# Side-chain swaps in a minibinder against a DUF2283 domain-containing protein

The target is a bacterial DUF2283 domain-containing protein.

Target sequence: MKLTYDPRYNVAYIYLQEKTVQVNTIQVSEQMNVDVAPDGTIYGIELLNVNQQLGADSQGKLIVVNEALGESSEIQLPL

Starting minibinder sequence: NPPPTPLQILLAAIVAKIVMTLFERGVSLDFLERILRNFREQDPIAQRTALEMLDKQVTDPKMKALVKKLRAEN

Folding the sequences together gives this model.
Amino acid sequence: MKLTYDPRYNVAYIYLQEKTVQVNTIQVSEQMNVDVAPDGTIYGIELLNVNQQLGADSQGKLIVVNEALGESSEIQLPL
Amino acid sequence: NPPPTPLQILLAAIVAKIVMTLFERGVSLDFLERILRNFREQDPIAQRTALEMLDKQVTDPKMKALVKKLRAEN
């Protein structure tokens, strides 16, 4: 699994699996697209407007909150 | 059962949002089950975490039953 971030366009992509088959892109929201195969395998997730959508700070740090567990974690975007 | 990493938590939250959104758009429970089963093969820790998030969010009885079934199989 690999996360990429392009600060020029504020776009992130999560690669779950190499695309070896034709996938469909489903727009989940205005700022989230998912690449999924007909069998239900997710190959990738594209996130637009990532800083606003995920609340990243100016240093590319994301605070990830698991509200079900009451836990939070920090992720560093590759800048 | 190791704890999820921050990236696994983010991925789990995103996948949970995808599943909930597709469910609200009328995607079949069979296809949603397929997504979650295939996701288990890709990252079982993130899948377990996503199911836990879904169990807290889902109110529809059939979707709730699917989530509990998949959690029990883990």
């Amino acid at each position: 699994m690999k996360l990429t971030y392009d600060p020029r366009y504020n776009v992130a992509y999560i690669y779950l699996q190499e695309k070896t088959v034709q996938v469909n892109t489903i727009q989940v929201s205005e700022q989230m697209n998912v690449d999924v195969a007909p069998d239900g395998t997710i190959y990738g997730i594209e996130l637009l407007n990532v800083n606003q959508q995920l609340g990243a700070d100016s240093q590319g740090k994301l605070i990830v909150v698991n509200e079900a567990l009451g836990e939070s974690s920090e992720i560093q975007l590759p800048l | 059962n190791p704890p999820p990493t921050p990236l696994q938590i983010l991925l789990a939250a995103i996948v949970a949002k995808i599943v909930m959104t597709l469910f609200e758009r009328g995607v079949s429970l069979d296809f949603l089950e397929r997504i979650l089963r295939n996701f288990r093969e890709q990252d079982p820790i993130a899948q377990r975490t996503a199911l836990e998030m879904l169990d807290k969010q889902v109110t529809d009885p059939k979707m709730k039953a699917l989530v509990k079934k998949l959690r029990a199989e883990n």

All structures and outcomes here come from computation, so they are plausible predictions that no measurement has checked.

## Step 1: asparagine 38 to aspartate

Asn38, in the binder's second helix, hydrogen bonds to the target's Thr41 and to the backbone of its Asp39, while resting against its Gly40. Swapping it for aspartate is predicted to destabilize the complex severely, and the starting design remains the running best.

The variant has no reliable placement on the target, so its contacts cannot be read. Aspartate keeps the shape of asparagine but cannot donate a hydrogen bond from its side chain. That loss, along with a new negative charge near target Asp39, is the likely cause.

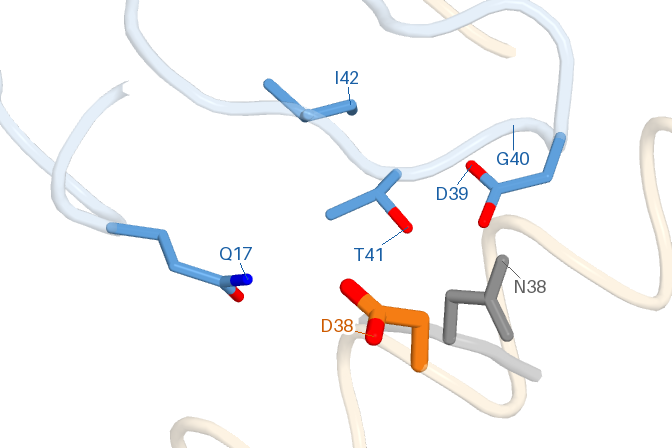
Binder asparagine 38 (gray) to aspartate (orange), with target residues including Asp39, Gly40 and Thr41 in blue. Only one of the repeated predictions is pictured each time, with dashes for its possible hydrogen bonds; only those that persist from model to model count as bonds in the text.

## Step 2: arginine 34 to glutamate

One turn earlier in the same helix, binder Arg34 lies against target Asp39. With glutamate in its place, the modelled interaction stays about as strong, and the swap is not kept.

Glu34 only grazes the target's Pro38, Asp39 and Gly40. Reversing a charge beside an aspartate might seem costly, but this pairing apparently contributes little.

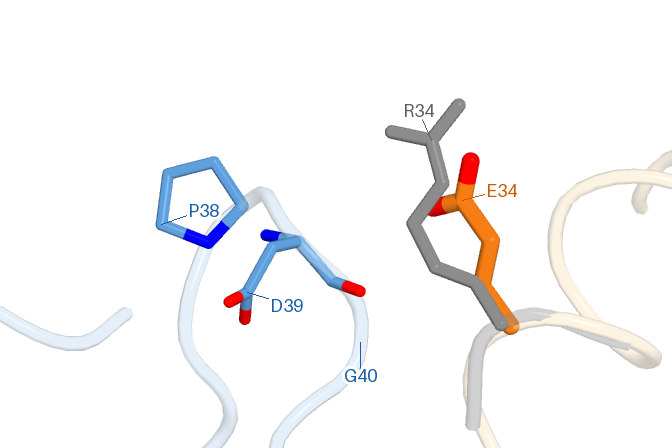
Binder arginine 34 to glutamate, beside target Pro38, Asp39 and Gly40.

## Step 3: proline 6 to histidine

Pro6 sits at the start of the binder's first helix, against Ser73 and Ile75 in a target strand. The modelled interaction gets weaker when it becomes histidine, so proline stays.

His6 keeps both neighbours, adds a hydrogen bond to target Ser73 and reaches target Glu74. Binder Ile9, however, loses touch with target Val64. The larger ring may shift the helix enough to outweigh the new bond.

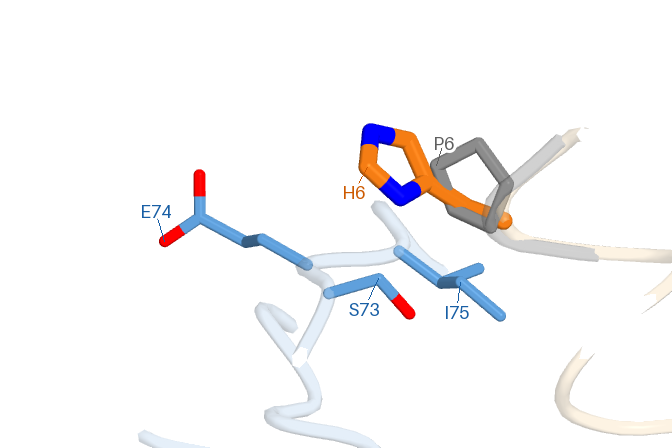
Binder proline 6 to histidine, with target Ser73, Glu74 and Ile75.

## Step 4: lysine 56 to histidine

Lys56, in the binder's third helix, touches Ala68 in a target loop. Histidine here leaves the predicted stability of the complex essentially unchanged, and the running best keeps lysine.

His56 meets the same alanine, which suggests that this contact does not need a long, positively charged side chain.

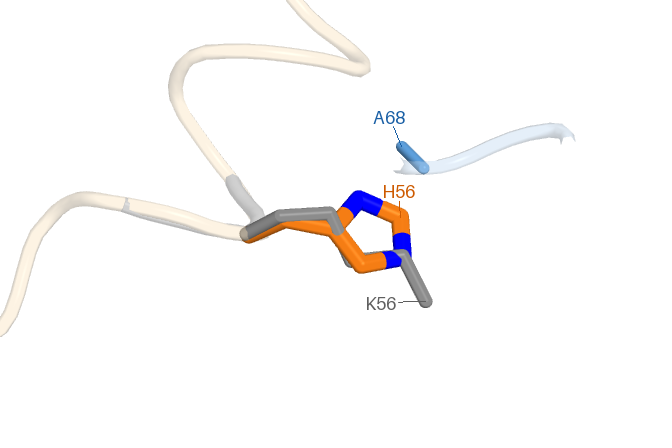
Binder lysine 56 to histidine, next to target Ala68.

## Step 5: lysine 56 to leucine

Binder Lys56, still against target Ala68, now becomes leucine. The modelled interaction is neither stronger nor weaker, and the swap is set aside.

Leu56 keeps the alanine contact, and elsewhere binder Ile14 reaches target Leu47. Since charged, aromatic and aliphatic side chains fare alike, position 56 looks permissive.

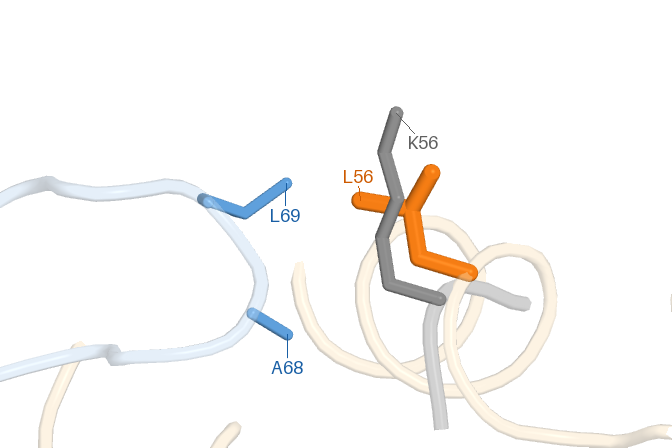
Binder lysine 56 to leucine, with target Ala68 and Leu69.

## Step 6: leucine 22 to alanine

Leu22, in the binder's first helix, makes only glancing contact with target Ile26. Shortening it to alanine is predicted to destabilize the complex, so leucine is retained.

Ala22 has no consistent partner on the target. Losing so faint a contact hardly explains the result. Leucine may also support the binder's own fold, holding neighbouring side chains in position.

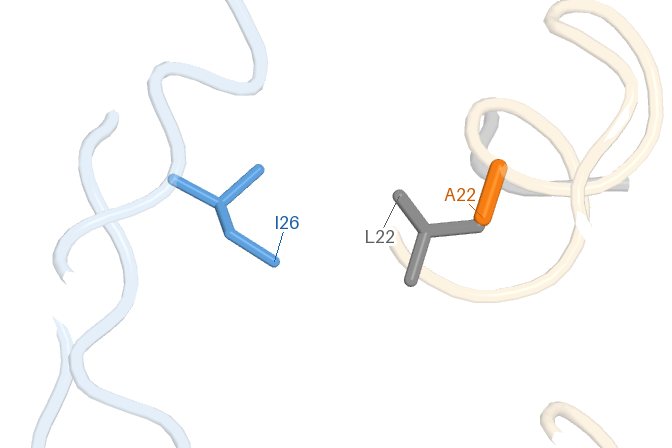
Binder leucine 22 to alanine, near target Ile26.

## Step 7: isoleucine 18 to tyrosine

Binder Ile18, in the first helix, rests on a hydrophobic patch formed by Val28, Val34 and Ile45 in the target's strands. Tyrosine makes little difference to the modelled interaction and is not carried forward.

Tyr18 keeps both valines and exchanges target Ile45 for Ile26 and Ile42. Binder Ile14, Val15 and Phe39 gain contact with target Leu47, Ile42 and Leu16, respectively. Meanwhile, binder Arg25 no longer lies against target Val28, and binder Ile35 leaves target Ile42. The interface seems to accommodate the ring by rearranging, with gains and losses roughly cancelling.

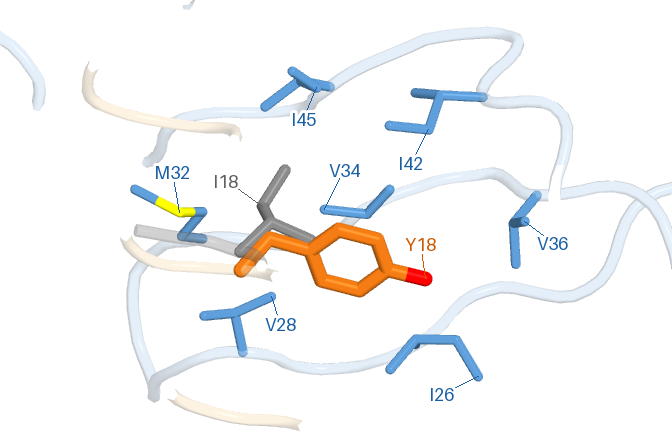
Binder isoleucine 18 to tyrosine, among target residues including Ile26, Val28, Val34, Ile42 and Ile45.

## Step 8: isoleucine 35 to tyrosine

Ile35, in the binder's second helix, sits against Gly40 and Ile42 in a target loop. With tyrosine there, the modelled interaction gets much weaker, and the starting design is still the running best.

No dependable bound arrangement emerges. Contact with a glycine brings the binder close to the target's backbone, where there is probably too little room for a rigid ring and its hydroxyl.

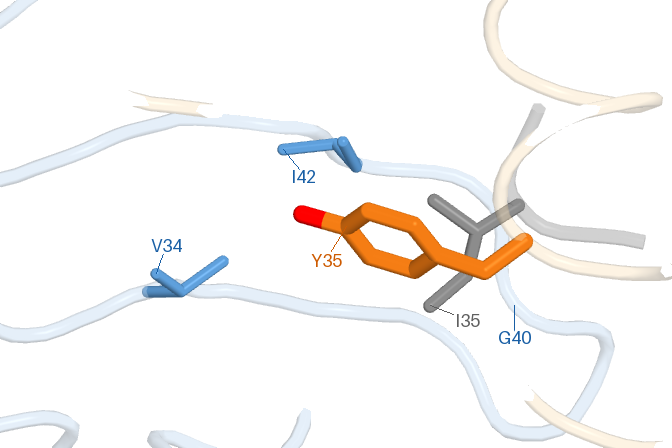
Binder isoleucine 35 to tyrosine, with target Val34, Gly40 and Ile42.

## Step 9: proline 6 to phenylalanine

Phenylalanine replaces binder Pro6, the neighbour of target Ser73 and Ile75. This is predicted to destabilize the complex, and the swap is dropped.

Phe6 touches the same residues, but binder Leu10 loses target Leu54. As with histidine, a larger ring comes with a lost contact about a turn along the helix. Proline is compact and suits the first turn of a helix, so it may seat this end of the binder better than either.

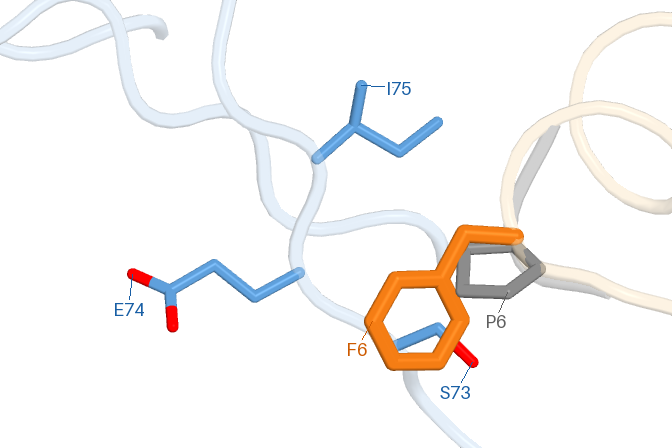
Binder proline 6 to phenylalanine, beside target Ser73, Glu74 and Ile75.

## Step 10: isoleucine 35 to methionine

Binder Ile35, against target Gly40 and Ile42, now becomes methionine. The modelled interaction gets stronger, and this variant becomes the running best.

Met35 keeps both loop contacts. In the first helix, binder Ile14 gains target Leu47 and binder Val15 gains target Ile42, although binder Arg25 stops resting on target Val28. Unbranched and flexible, methionine can probably adapt to a tight space that isoleucine fits less well and tyrosine overfills.

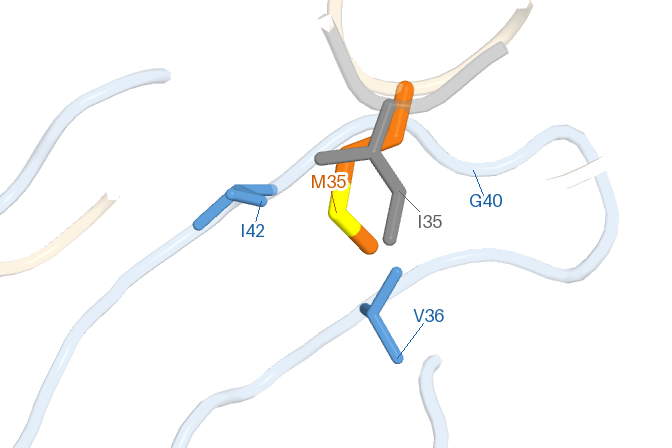
Binder isoleucine 35 to methionine, with target Val36, Gly40 and Ile42.

## Step 11: leucine 11 to tryptophan

Leu11, in the binder's first helix, contacts target Met1 and Leu16. Tryptophan at this position is predicted to destabilize the complex greatly, leaving the Met35 design as the running best.

The variant cannot be placed on the target with any certainty. A plausible reason is that the bulky indole does not fit between the helix and the target, and so forces them apart.

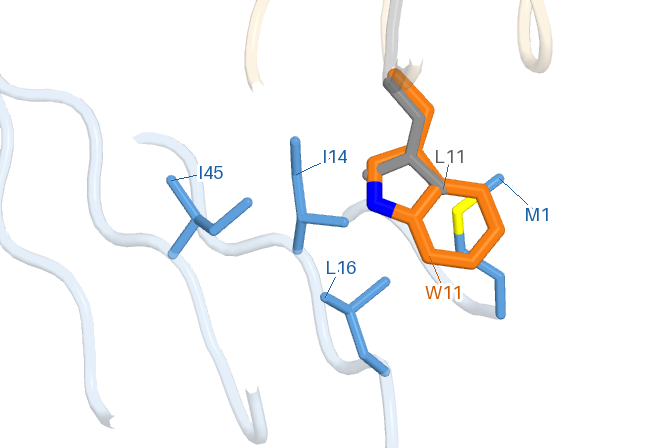
Binder leucine 11 to tryptophan, among target Met1, Ile14, Leu16 and Ile45.

## Step 12: leucine 11 to alanine

The same binder Leu11, touching target Met1 and Leu16, is swapped for alanine. The change is predicted to stabilize the complex, and Ala11 joins Met35 in the running best.

Ala11 retains only target Met1, but other binder residues gain partners: Leu7 meets target Lys2, Leu10 meets target Ile14, and Phe39 takes up target Leu16. A small side chain likely lets the surrounding surfaces settle together, which also fits the result with tryptophan.

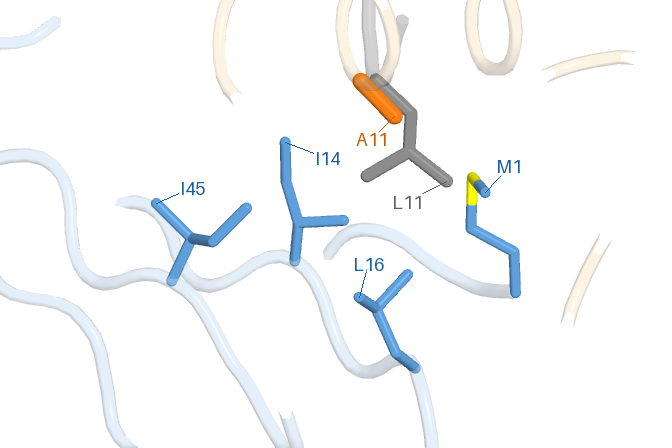
Binder leucine 11 to alanine, among target Met1, Ile14, Leu16 and Ile45.

## Step 13: leucine 7 to methionine

Early in the first helix, binder Leu7 lies along the target's Met1, Lys2 and Leu3. Putting methionine there makes the modelled interaction weaker, so leucine stays.

Met7 keeps target Met1 and Leu3 but trades target Lys2 for target Ile14. Leucine's branched shape may match this surface better, and methionine has more flexibility to lose on binding. The contacts alone do not settle the reason.

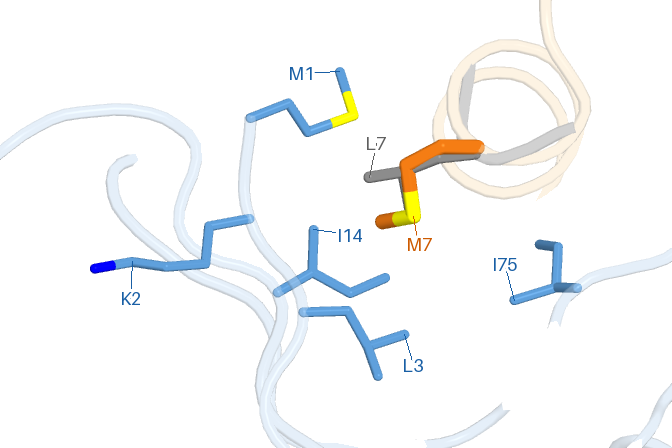
Binder leucine 7 to methionine, with target Met1, Lys2, Leu3, Ile14 and Ile75.

## Step 14: phenylalanine 39 to leucine

In the running best, Phe39 of the binder's second helix leans on target Leu16. Predicted stability holds roughly level when it becomes leucine, and the swap is not adopted.

Leu39 only brushes that target residue, and binder Met53 loses contact with target Asn66. Neither contact appears decisive in this design.

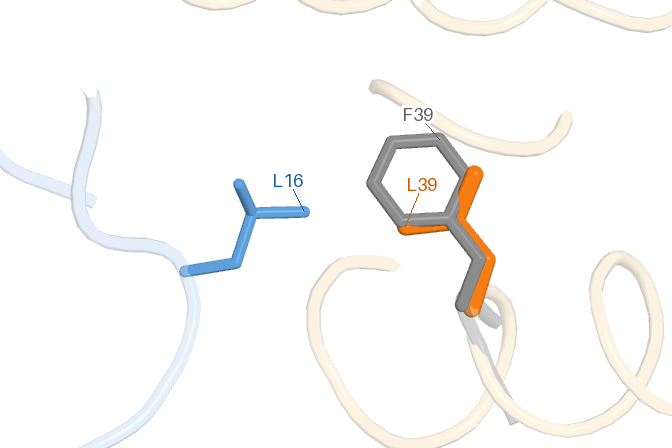
Binder phenylalanine 39 to leucine, next to target Leu16.

## Step 15: isoleucine 14 to serine

The binder's Ile14, midway along the first helix, touches target Met32, Ile45 and Leu47. With serine in its place, the modelled interaction gets stronger, and the running best now carries Ser14 as well as Ala11 and Met35.

Ser14 still meets target Met32 and Ile45, while binder Leu10 takes over target Leu47. Binder Ile18 also gains target Met32, and binder Lys56 gains target Leu69. Serine is an unusual match for a hydrophobic patch, and it shows no hydrogen bond to the target. Its small size is therefore the likelier benefit, making room for its neighbours.

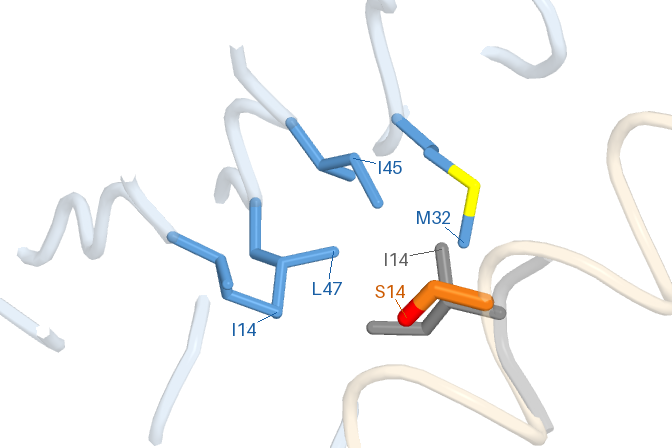
Binder isoleucine 14 to serine, with the target's Ile14, Met32, Ile45 and Leu47.

## Step 16: leucine 22 to phenylalanine

Binder Leu22, which just skims target Ile26, becomes phenylalanine. The modelled interaction remains much the same, and the running best keeps leucine.

Phe22 sits against target Ile26 and Val34, yet the added contact brings no clear predicted benefit. Together with the alanine result, this suggests that the position needs hydrophobic bulk and that leucine already supplies enough.

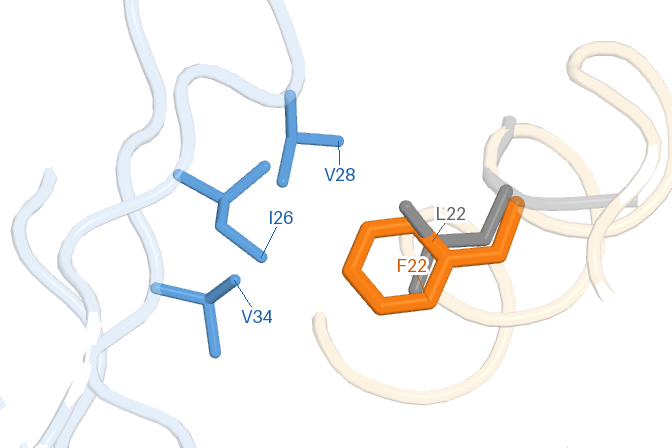
Binder leucine 22 to phenylalanine, with target Ile26, Val28 and Val34.

## The overall best design

The best design combines isoleucine 35 to methionine, leucine 11 to alanine and isoleucine 14 to serine. Its modelled interaction is much stronger than that of the starting design, and its interface is predicted with confidence.

Final sequence: NPPPTPLQILAAASVAKIVMTLFERGVSLDFLERMLRNFREQDPIAQRTALEMLDKQVTDPKMKALVKKLRAEN

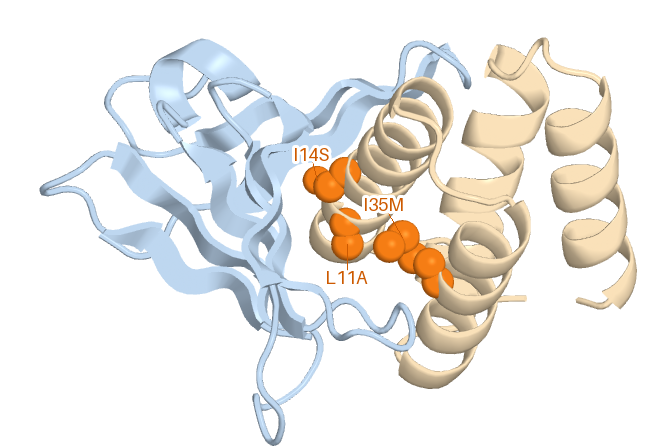
The whole final complex, with the target in pale blue, the binder in pale orange and the changed side chains Ala11, Ser14 and Met35 as orange spheres.

## What this target wants from a binder

The predictions favor a first helix that lays hydrophobic side chains across the target's strands. Binder Leu7 covers the target's N-terminus, Leu10 reaches target Ile14, Leu47, Leu54, Val64 and Ile75, and Ile18 lies on target Val28, Met32, Val34 and Ile45. Between them, binder positions 11 and 14 do best with small residues, probably because these let the larger ones settle in. At the ends of the helix, proline is preferred to an aromatic ring at position 6, and binder Arg25 hydrogen bonds to the backbone of target Gln27 and Val28. Binder position 22 favors a sizeable hydrophobic residue even when it scarcely reaches the target.

In the second helix, the predictions favor a close fit to the target loop from Asp39 to Ile42. Flexible methionine suits binder position 35, while binder Asn38 hydrogen bonds to target Thr41 and the Asp39 backbone. Binder Gln42, which is not varied here, adds hydrogen bonds to target Gln17 and the Ile42 backbone. Binder positions 18, 34, 39 and 56 tolerate the alternatives tried.

The binder swaps most worth avoiding, by these predictions, are large aromatic residues at positions 11 and 35 and aspartate at position 38. Methionine at 7 and alanine at 22 carry smaller predicted costs. Each favored swap comes with new contacts for other binder residues, so a side chain is best judged by how well the whole interface fits around it.